# Nanobody swaps against a bacterial ABC transporter ATP-binding protein

Target, a bacterial ABC transporter ATP-binding protein: MSSIVFENVSRVFQRNGEDLLTLDGISLDIHDKEFVAVVGPSGCGKTTCLRMAAGLEFPSSGAVSVAGKEVKRPGPERAVVFQQFALFPWKTVWENIDFGLRSKGLAQGERRDIIEKYLRLMNLTGCETAYPHQLSGGMQQRVAIARAYALNPGVLLMDEPFGALDAQTRVVMQEELVRLARLSPRTVMFITHAVEESVYLADRVVIMTSRPGRVKEIIDIKPVREAHHWDQYNKIEDVMDLESFVHLRTHIWKSLREEHAGREH

Starting nanobody and first template, numbered sequentially: QVQLQESGGGLVQAGGSLRLSCAASGIISDALFMAWYRQTPGKQRERIAIIFRNGATNYVDSVKGRFTISRDDAKNTMYLQMNSLIPEDTAVYYCNLNLRINDEQQKFWGRGTQVTVSS

Folding the sequences together gives this model.
Amino acid sequence: MSSIVFENVSRVFQRNGEDLLTLDGISLDIHDKEFVAVVGPSGCGKTTCLRMAAGLEFPSSGAVSVAGKEVKRPGPERAVVFQQFALFPWKTVWENIDFGLRSKGLAQGERRDIIEKYLRLMNLTGCETAYPHQLSGGMQQRVAIARAYALNPGVLLMDEPFGALDAQTRVVMQEELVRLARLSPRTVMFITHAVEESVYLADRVVIMTSRPGRVKEIIDIKPVREAHHWDQYNKIEDVMDLESFVHLRTHIWKSLREEHAGREH
Amino acid sequence: QVQLQESGGGLVQAGGSLRLSCAASGIISDALFMAWYRQTPGKQRERIAIIFRNGATNYVDSVKGRFTISRDDAKNTMYLQMNSLIPEDTAVYYCNLNLRINDEQQKFWGRGTQVTVSS
């Protein structure tokens, strides 16, 4: 049931008294417990699609539904992870994760079990009493992801969650997220500009056109991952060396390059 | 260059109806969207109705249920059917067409047609 459905979504944005079409008839269905990455040129409307699923923006025409209900406002069924971590700076790691669980009325023992689970899964054991300013950017993002997963939402929406991290930290976070996604499957919409990231993490990759954004192509990753046993490897660089991975990465990269062909930098 | 010509405006009594037409010199089937705007003196132009390439429409609340935008691609013409008119609908009505040309969205405007609703 926990799916995200875009039904012929178009979006017009008004700037300086002029209307600009940003999305042109987006139809997309993200299935229950499916991890979908969305890639596309800057300004193509990837973030707009995510914000619509979150209830933070709304279509000019068409509809966005989550779990079979049209999205008309933000709601607890959907958790959002932004590039900037949005942790409460006056709360500890534990308290940041516990905040939403208290709001759901869960008993203290149940909250403890949930928080300890996700601290362990995100390699945050021992950091429970630290405040955000005491953490590296990568650790802060682990806390943000742990918080989102701990709420057990029907849908997770991630907007370039690793975009502000250095290259080595990003690799570690990608490896950790893929492991978490396997151990605790969720319906995920994941926005990224990084092609390797999309292929590594997702079950499907959605390629969007340049503005006005349309769905250009949807690439099935999961059958390839399973057939070629990508899960046998702990490190992303070992997966990235596989012919099956390289083929998909190159296909997506070429498709995106076509969308940049008429644009100036 | 696409040119747009509005017609069908005029004076009408409250409760009456008018049908505005917007004839285009180019092919409207290639338009990303088309829209009707209106402007009253001293105010900014307001988009009141929009029709997308796939035929979907949207309206501002003040006209929803009373106005209907449509298009006839074979005639390169867009329409605005205005029913149950009220004096507050008095304005200059402009049609607008948006095309993708050379990977940029280009906008074309008509000259406007006056609609006046008397009480």

Every structure here, and every gain, loss or tie in binding, is computed rather than measured.

## I50W

Note on I50W: predicted binding drops sharply. In the template, I50 of CDR2 only grazes target V12, and the mutant has no reliable docked position. The space beside V12 may be too small for an indole ring. I50 stays.

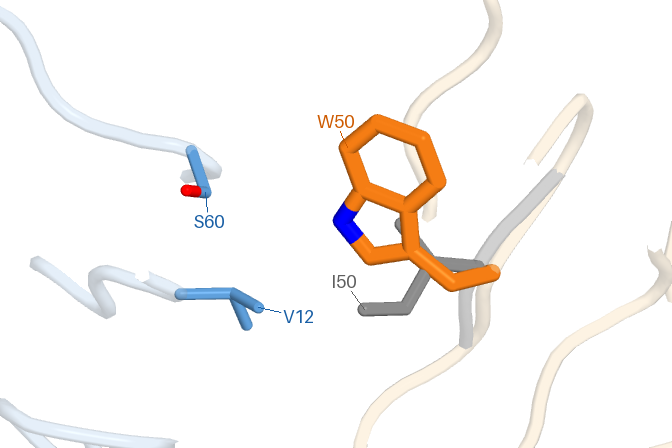
I50W laid onto the template's pose, with the old side chain gray, the new one orange, and target V12 and S60 blue. Dashes in these pictures mark polar contacts in a single prediction; the description keeps to bonds found in a majority of the models.

## K107R

Given K107R, the binder is predicted to bind the target better. In CDR3, K107 rests against target E18 and D19 and hydrogen-bonds to the D19 backbone. Arginine keeps the E18 contact and bonds to the backbone of target G17 instead, while binder R47 loses its packing against D19. The longer reach of the guanidinium group may suit this acidic stretch. This mutant becomes the template.

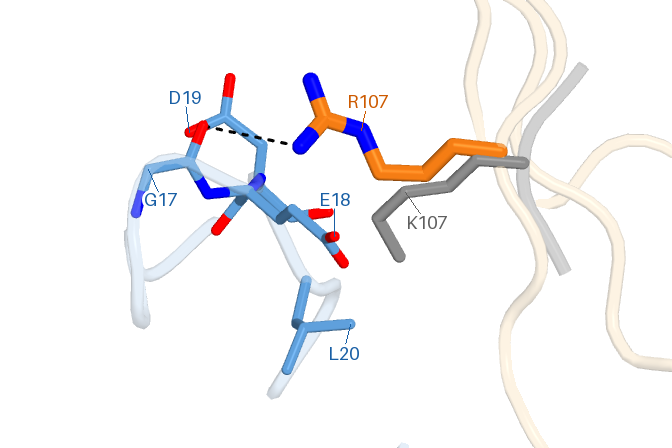
K107R beside target G17, E18, D19 and L20.

## N98M

For the N98M mutant, the predicted verdict is an impaired binder. N98 in CDR3 hydrogen-bonds to the backbone of target D19, whereas methionine has no side-chain amide and merely brushes that residue. The lost bond probably explains the decline, and N98 is kept.

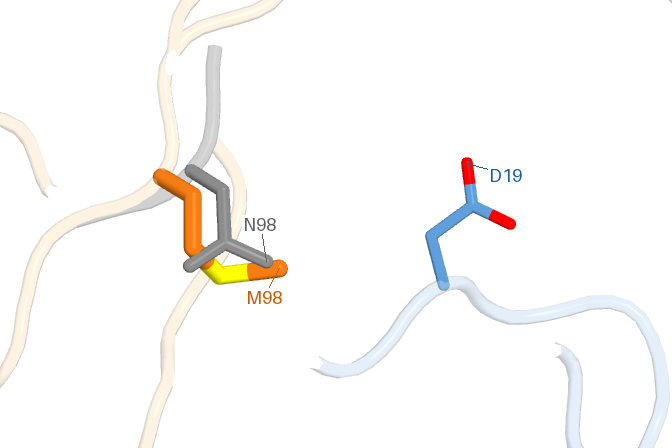
N98M beside target D19.

## L32F + A56P + N58K + R107K

Note on L32F + A56P + N58K + R107K: computed binding falls steeply. In the template, L32 of CDR1 lies against target L21 and P212. In CDR2, A56 skims target S61 and N58 bonds to the backbone of target S60.

The mutant yields no trustworthy complex. Reverting position 107 alone would give up the bond to target G17 but restore the starting design, which does dock. The other swaps are therefore probably involved, though none can be singled out. The template is unchanged.

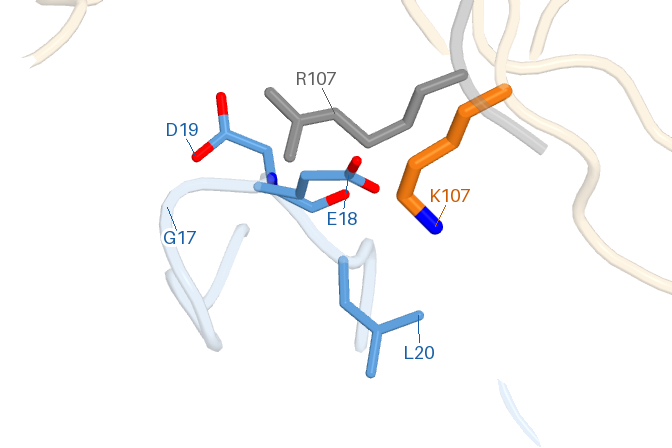
R107K beside target G17, E18, D19 and L20.

## Q105I

With Q105I, the binder is expected to bind far worse. Q105 in CDR3 lies along target L20 and L21 and hydrogen-bonds to the L21 backbone. The mutant cannot be placed with confidence. Although its neighbours are leucines, this position seems to need glutamine's amide or its unbranched shape, so Q105 stays.

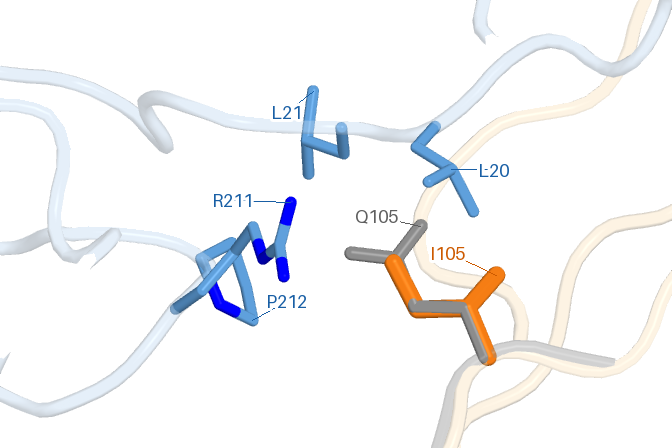
Q105I laid onto the template's pose, with target L20, L21, R211 and P212.

## L32E

The modelled verdict on L32E is a severely impaired binder. Leucine makes nonpolar contacts with target L21 and P212, and with glutamate no dependable pose emerges. Burying a carboxylate against that hydrophobic patch is probably costly. The template keeps L32.

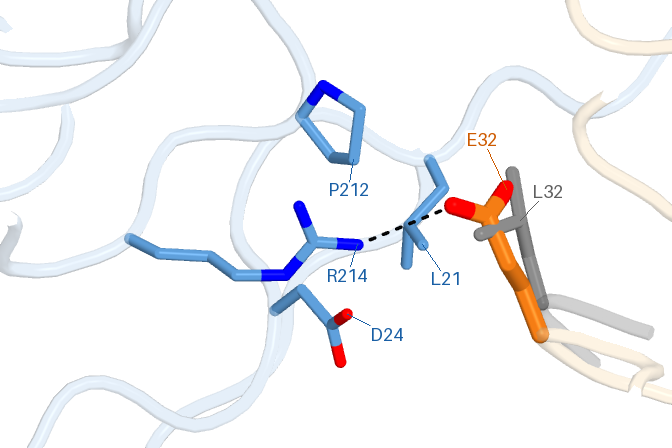
L32E among target L21, D24, P212 and R214.

## R100L + R107N

Note on R100L + R107N: predicted binding goes up. R100 in CDR3 hydrogen-bonds to target S210 and leans on P212, but also puts its positive charge near target R214. Leucine removes both the bond and the like-charge pairing, and touches P212 lightly. N107 trades the bond to target G17 for hydrogen bonds to E18 and the D19 backbone, while still resting on E18. Elsewhere, binder R47 regains its packing against target D19, and binder D103 settles against target G262.

Relief of repulsion and the new bonds could both contribute, but neither swap is tested alone. Both enter the template.

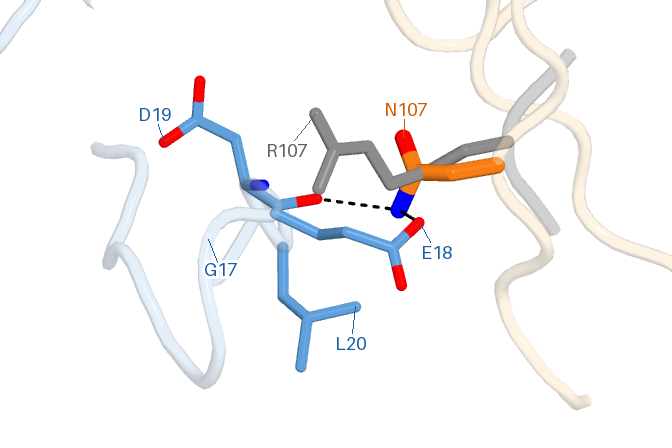
R107N beside target G17, E18, D19 and L20.

## R53E + N98D

Given R53E + N98D, the binder is expected to bind much more weakly. R53 in CDR2 sits near the like charge of target R214, but also forms a salt bridge with target D24. In this template, N98 only grazes target D19 and L20.

The mutant has no credible pose. E53 would face acidic target D24, and D98 would lie near acidic target D19, so repulsion at either site is plausible. Neither swap is kept.

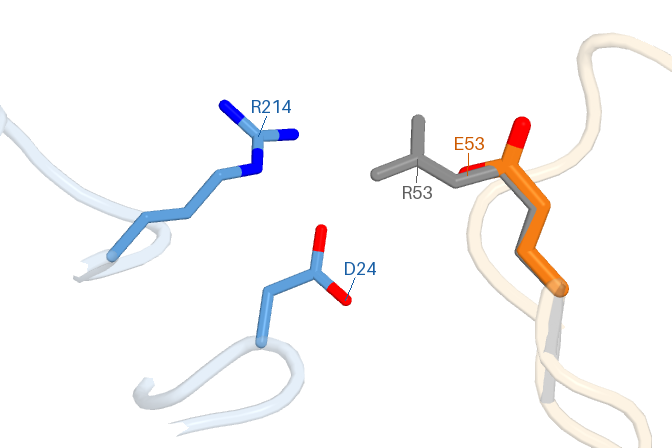
R53E laid onto the template's pose, with target D24 and R214.

## L32I + F33W + F52Y + D103S

For L32I + F33W + F52Y + D103S, the computed verdict is a badly impaired binder. In the template, F33 of CDR1 contacts target V12, D19 and L21, and F52 of CDR2 covers target S10, V12, L21, S60 and S61. Binder L32 meets target L21 and P212, and binder D103 meets target G262 and R263.

The mutant does not dock convincingly. Larger, more polar rings may not fit where the phenylalanines sit, but the four swaps cannot be separated. All are dropped.

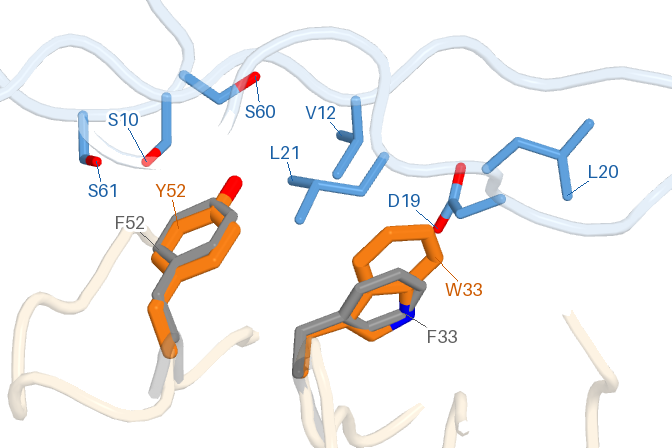
F52Y and F33W laid onto the template's pose, with target residues including S10, V12, D19, L21 and S60.

## A56G + L99R + N102S + D103Y

Note on A56G + L99R + N102S + D103Y: modelled binding rises. G56 skims target S61 just as alanine does, and CDR3 positions 99 and 102 make no lasting target contact before or after. Y103 lies against the same target helix residues as the aspartate, G262 and R263. Its ring may offer a broader packing surface, but the contacts do not explain the gain. All four swaps join the template.

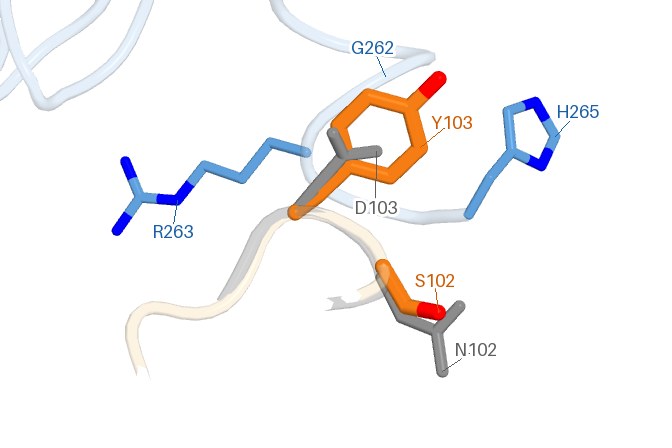
D103Y and N102S with target G262, R263 and H265.

## L32T + N54L

With L32T + N54L, the binder is expected to bind about as well as the template. The smaller T32 keeps target L21 but loses P212, which binder Q105 now reaches. In CDR2, N54 brushes target N8, S10 and G25, whereas leucine sits firmly against N8. Small gains and losses may cancel, and the template stays as it is.

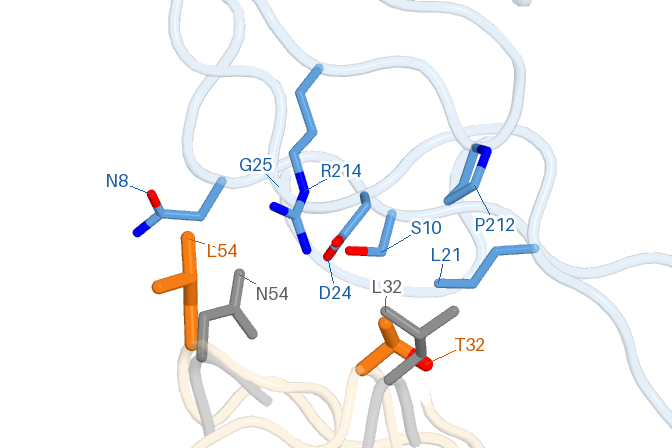
L32T and N54L with target residues including N8, S10, L21, G25 and P212.

## N54D + N58D + N98D + Q105Y

The predicted verdict on N54D + N58D + N98D + Q105Y is a greatly impaired binder. Template residues N54 and N98 touch the target only lightly, but N58 and Q105 bond to the backbone of target S60 and L21, respectively. No reliable complex is found for the mutant. Disturbing those bonds, or adding three carboxylates near a site that already has acidic residues, could be responsible. The swaps are discarded.

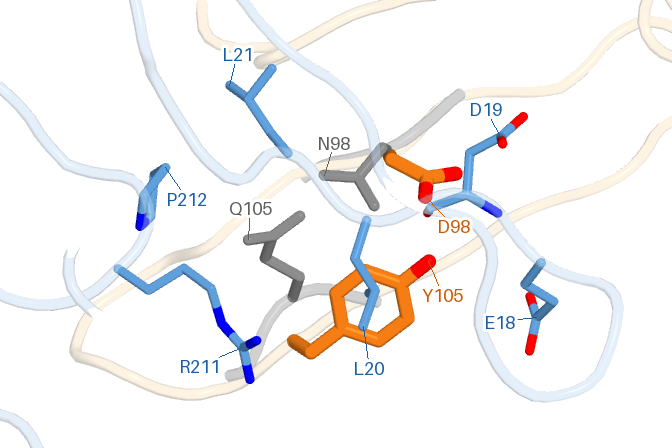
Q105Y and N98D laid onto the template's pose, with target residues including E18, D19, L20 and L21.

## L32V + F33L + N98P + S102A

Note on L32V + F33L + N98P + S102A: predicted binding goes far down. The mutant's placement is uncertain. Shrinking binder L32 and F33 may loosen their shared cover of target L21. Binder N98 makes only slight contact and S102 none that lasts, though proline could distort CDR3. The cause is unresolved, and the template stands.

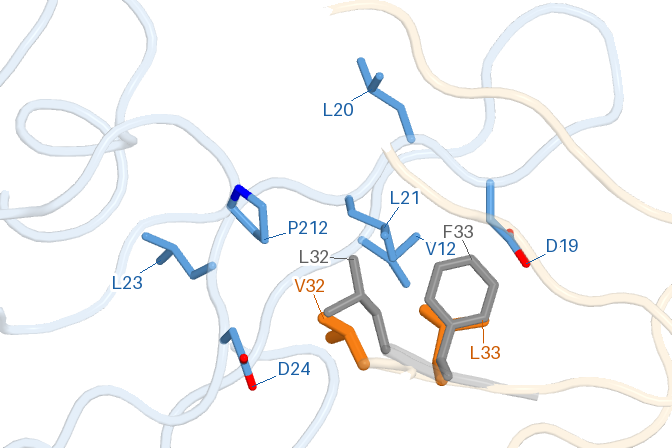
F33L and L32V with target residues including V12, D19, L21 and P212.

## G56Y + Y103M

Given G56Y + Y103M, the binder is predicted to bind worse. Where glycine only skims target S61, Y56 hydrogen-bonds to target N8 and presses against N8 and G62. M103 keeps target G262 but loses R263. Elsewhere, binder F33 and R47 lose their packing against target V12 and D19, respectively, and binder W109 loses a hydrogen bond to target E18. These scattered losses appear to outweigh the local gain, and neither swap is adopted.

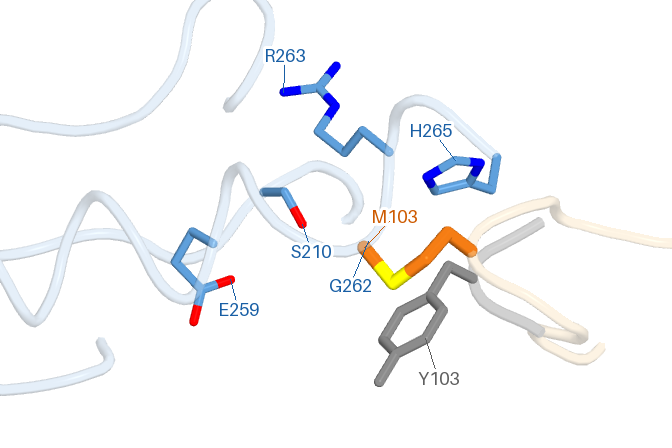
Y103M with target S210, E259, G262, R263 and H265.

## A56G + L99R + R100L + N102S + D103Y + K107N

The best design overall carries these six swaps relative to the start. It is predicted to bind far better than the starting nanobody, and its interface is modelled with confidence.

Final sequence: QVQLQESGGGLVQAGGSLRLSCAASGIISDALFMAWYRQTPGKQRERIAIIFRNGGTNYVDSVKGRFTISRDDAKNTMYLQMNSLIPEDTAVYYCNLNRLISYEQQNFWGRGTQVTVSS

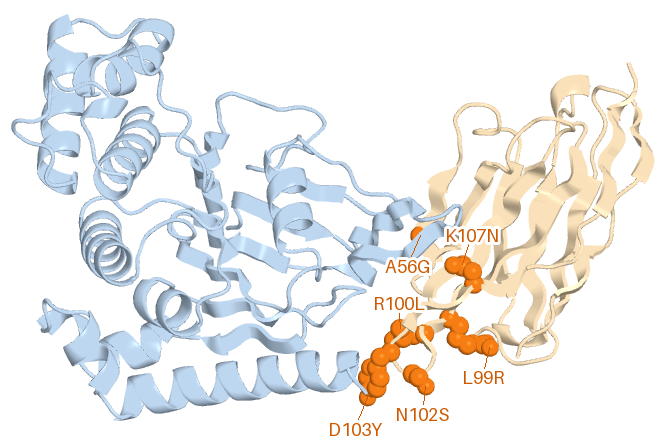
The whole final complex, with the target pale blue, the binder pale orange and the side chains that differ from the start as orange spheres.

## What the predictions favor

The predictions favor a hydrophobic core of binder L32, F33, I50 and F52 over target V12 and L21, with L32 and L100 against target P212. Around it they favor amides that bond to the target backbone: binder N58 to S60, Q105 to L21 and N107 to D19. The target's acidic residues take basic or hydrogen-bonding partners, with D19 met by framework Y37 and R47, D24 by binder R53, and E18 by framework W109. An uncharged residue at binder position 100 and a tyrosine at 103 also look favorable, though both are supported only in combination with other swaps.

On the binder, the single swaps argue against great bulk at 50, negative charge at 32, and nonpolar replacements for the amides at 98 and 105. Threonine at 32 is tolerated, at least alongside N54L. Less directly, the combined swaps warn against resizing F33 or F52, adding acidic residues near target D19 and D24, and gaining contacts at the rim while losing those at the core.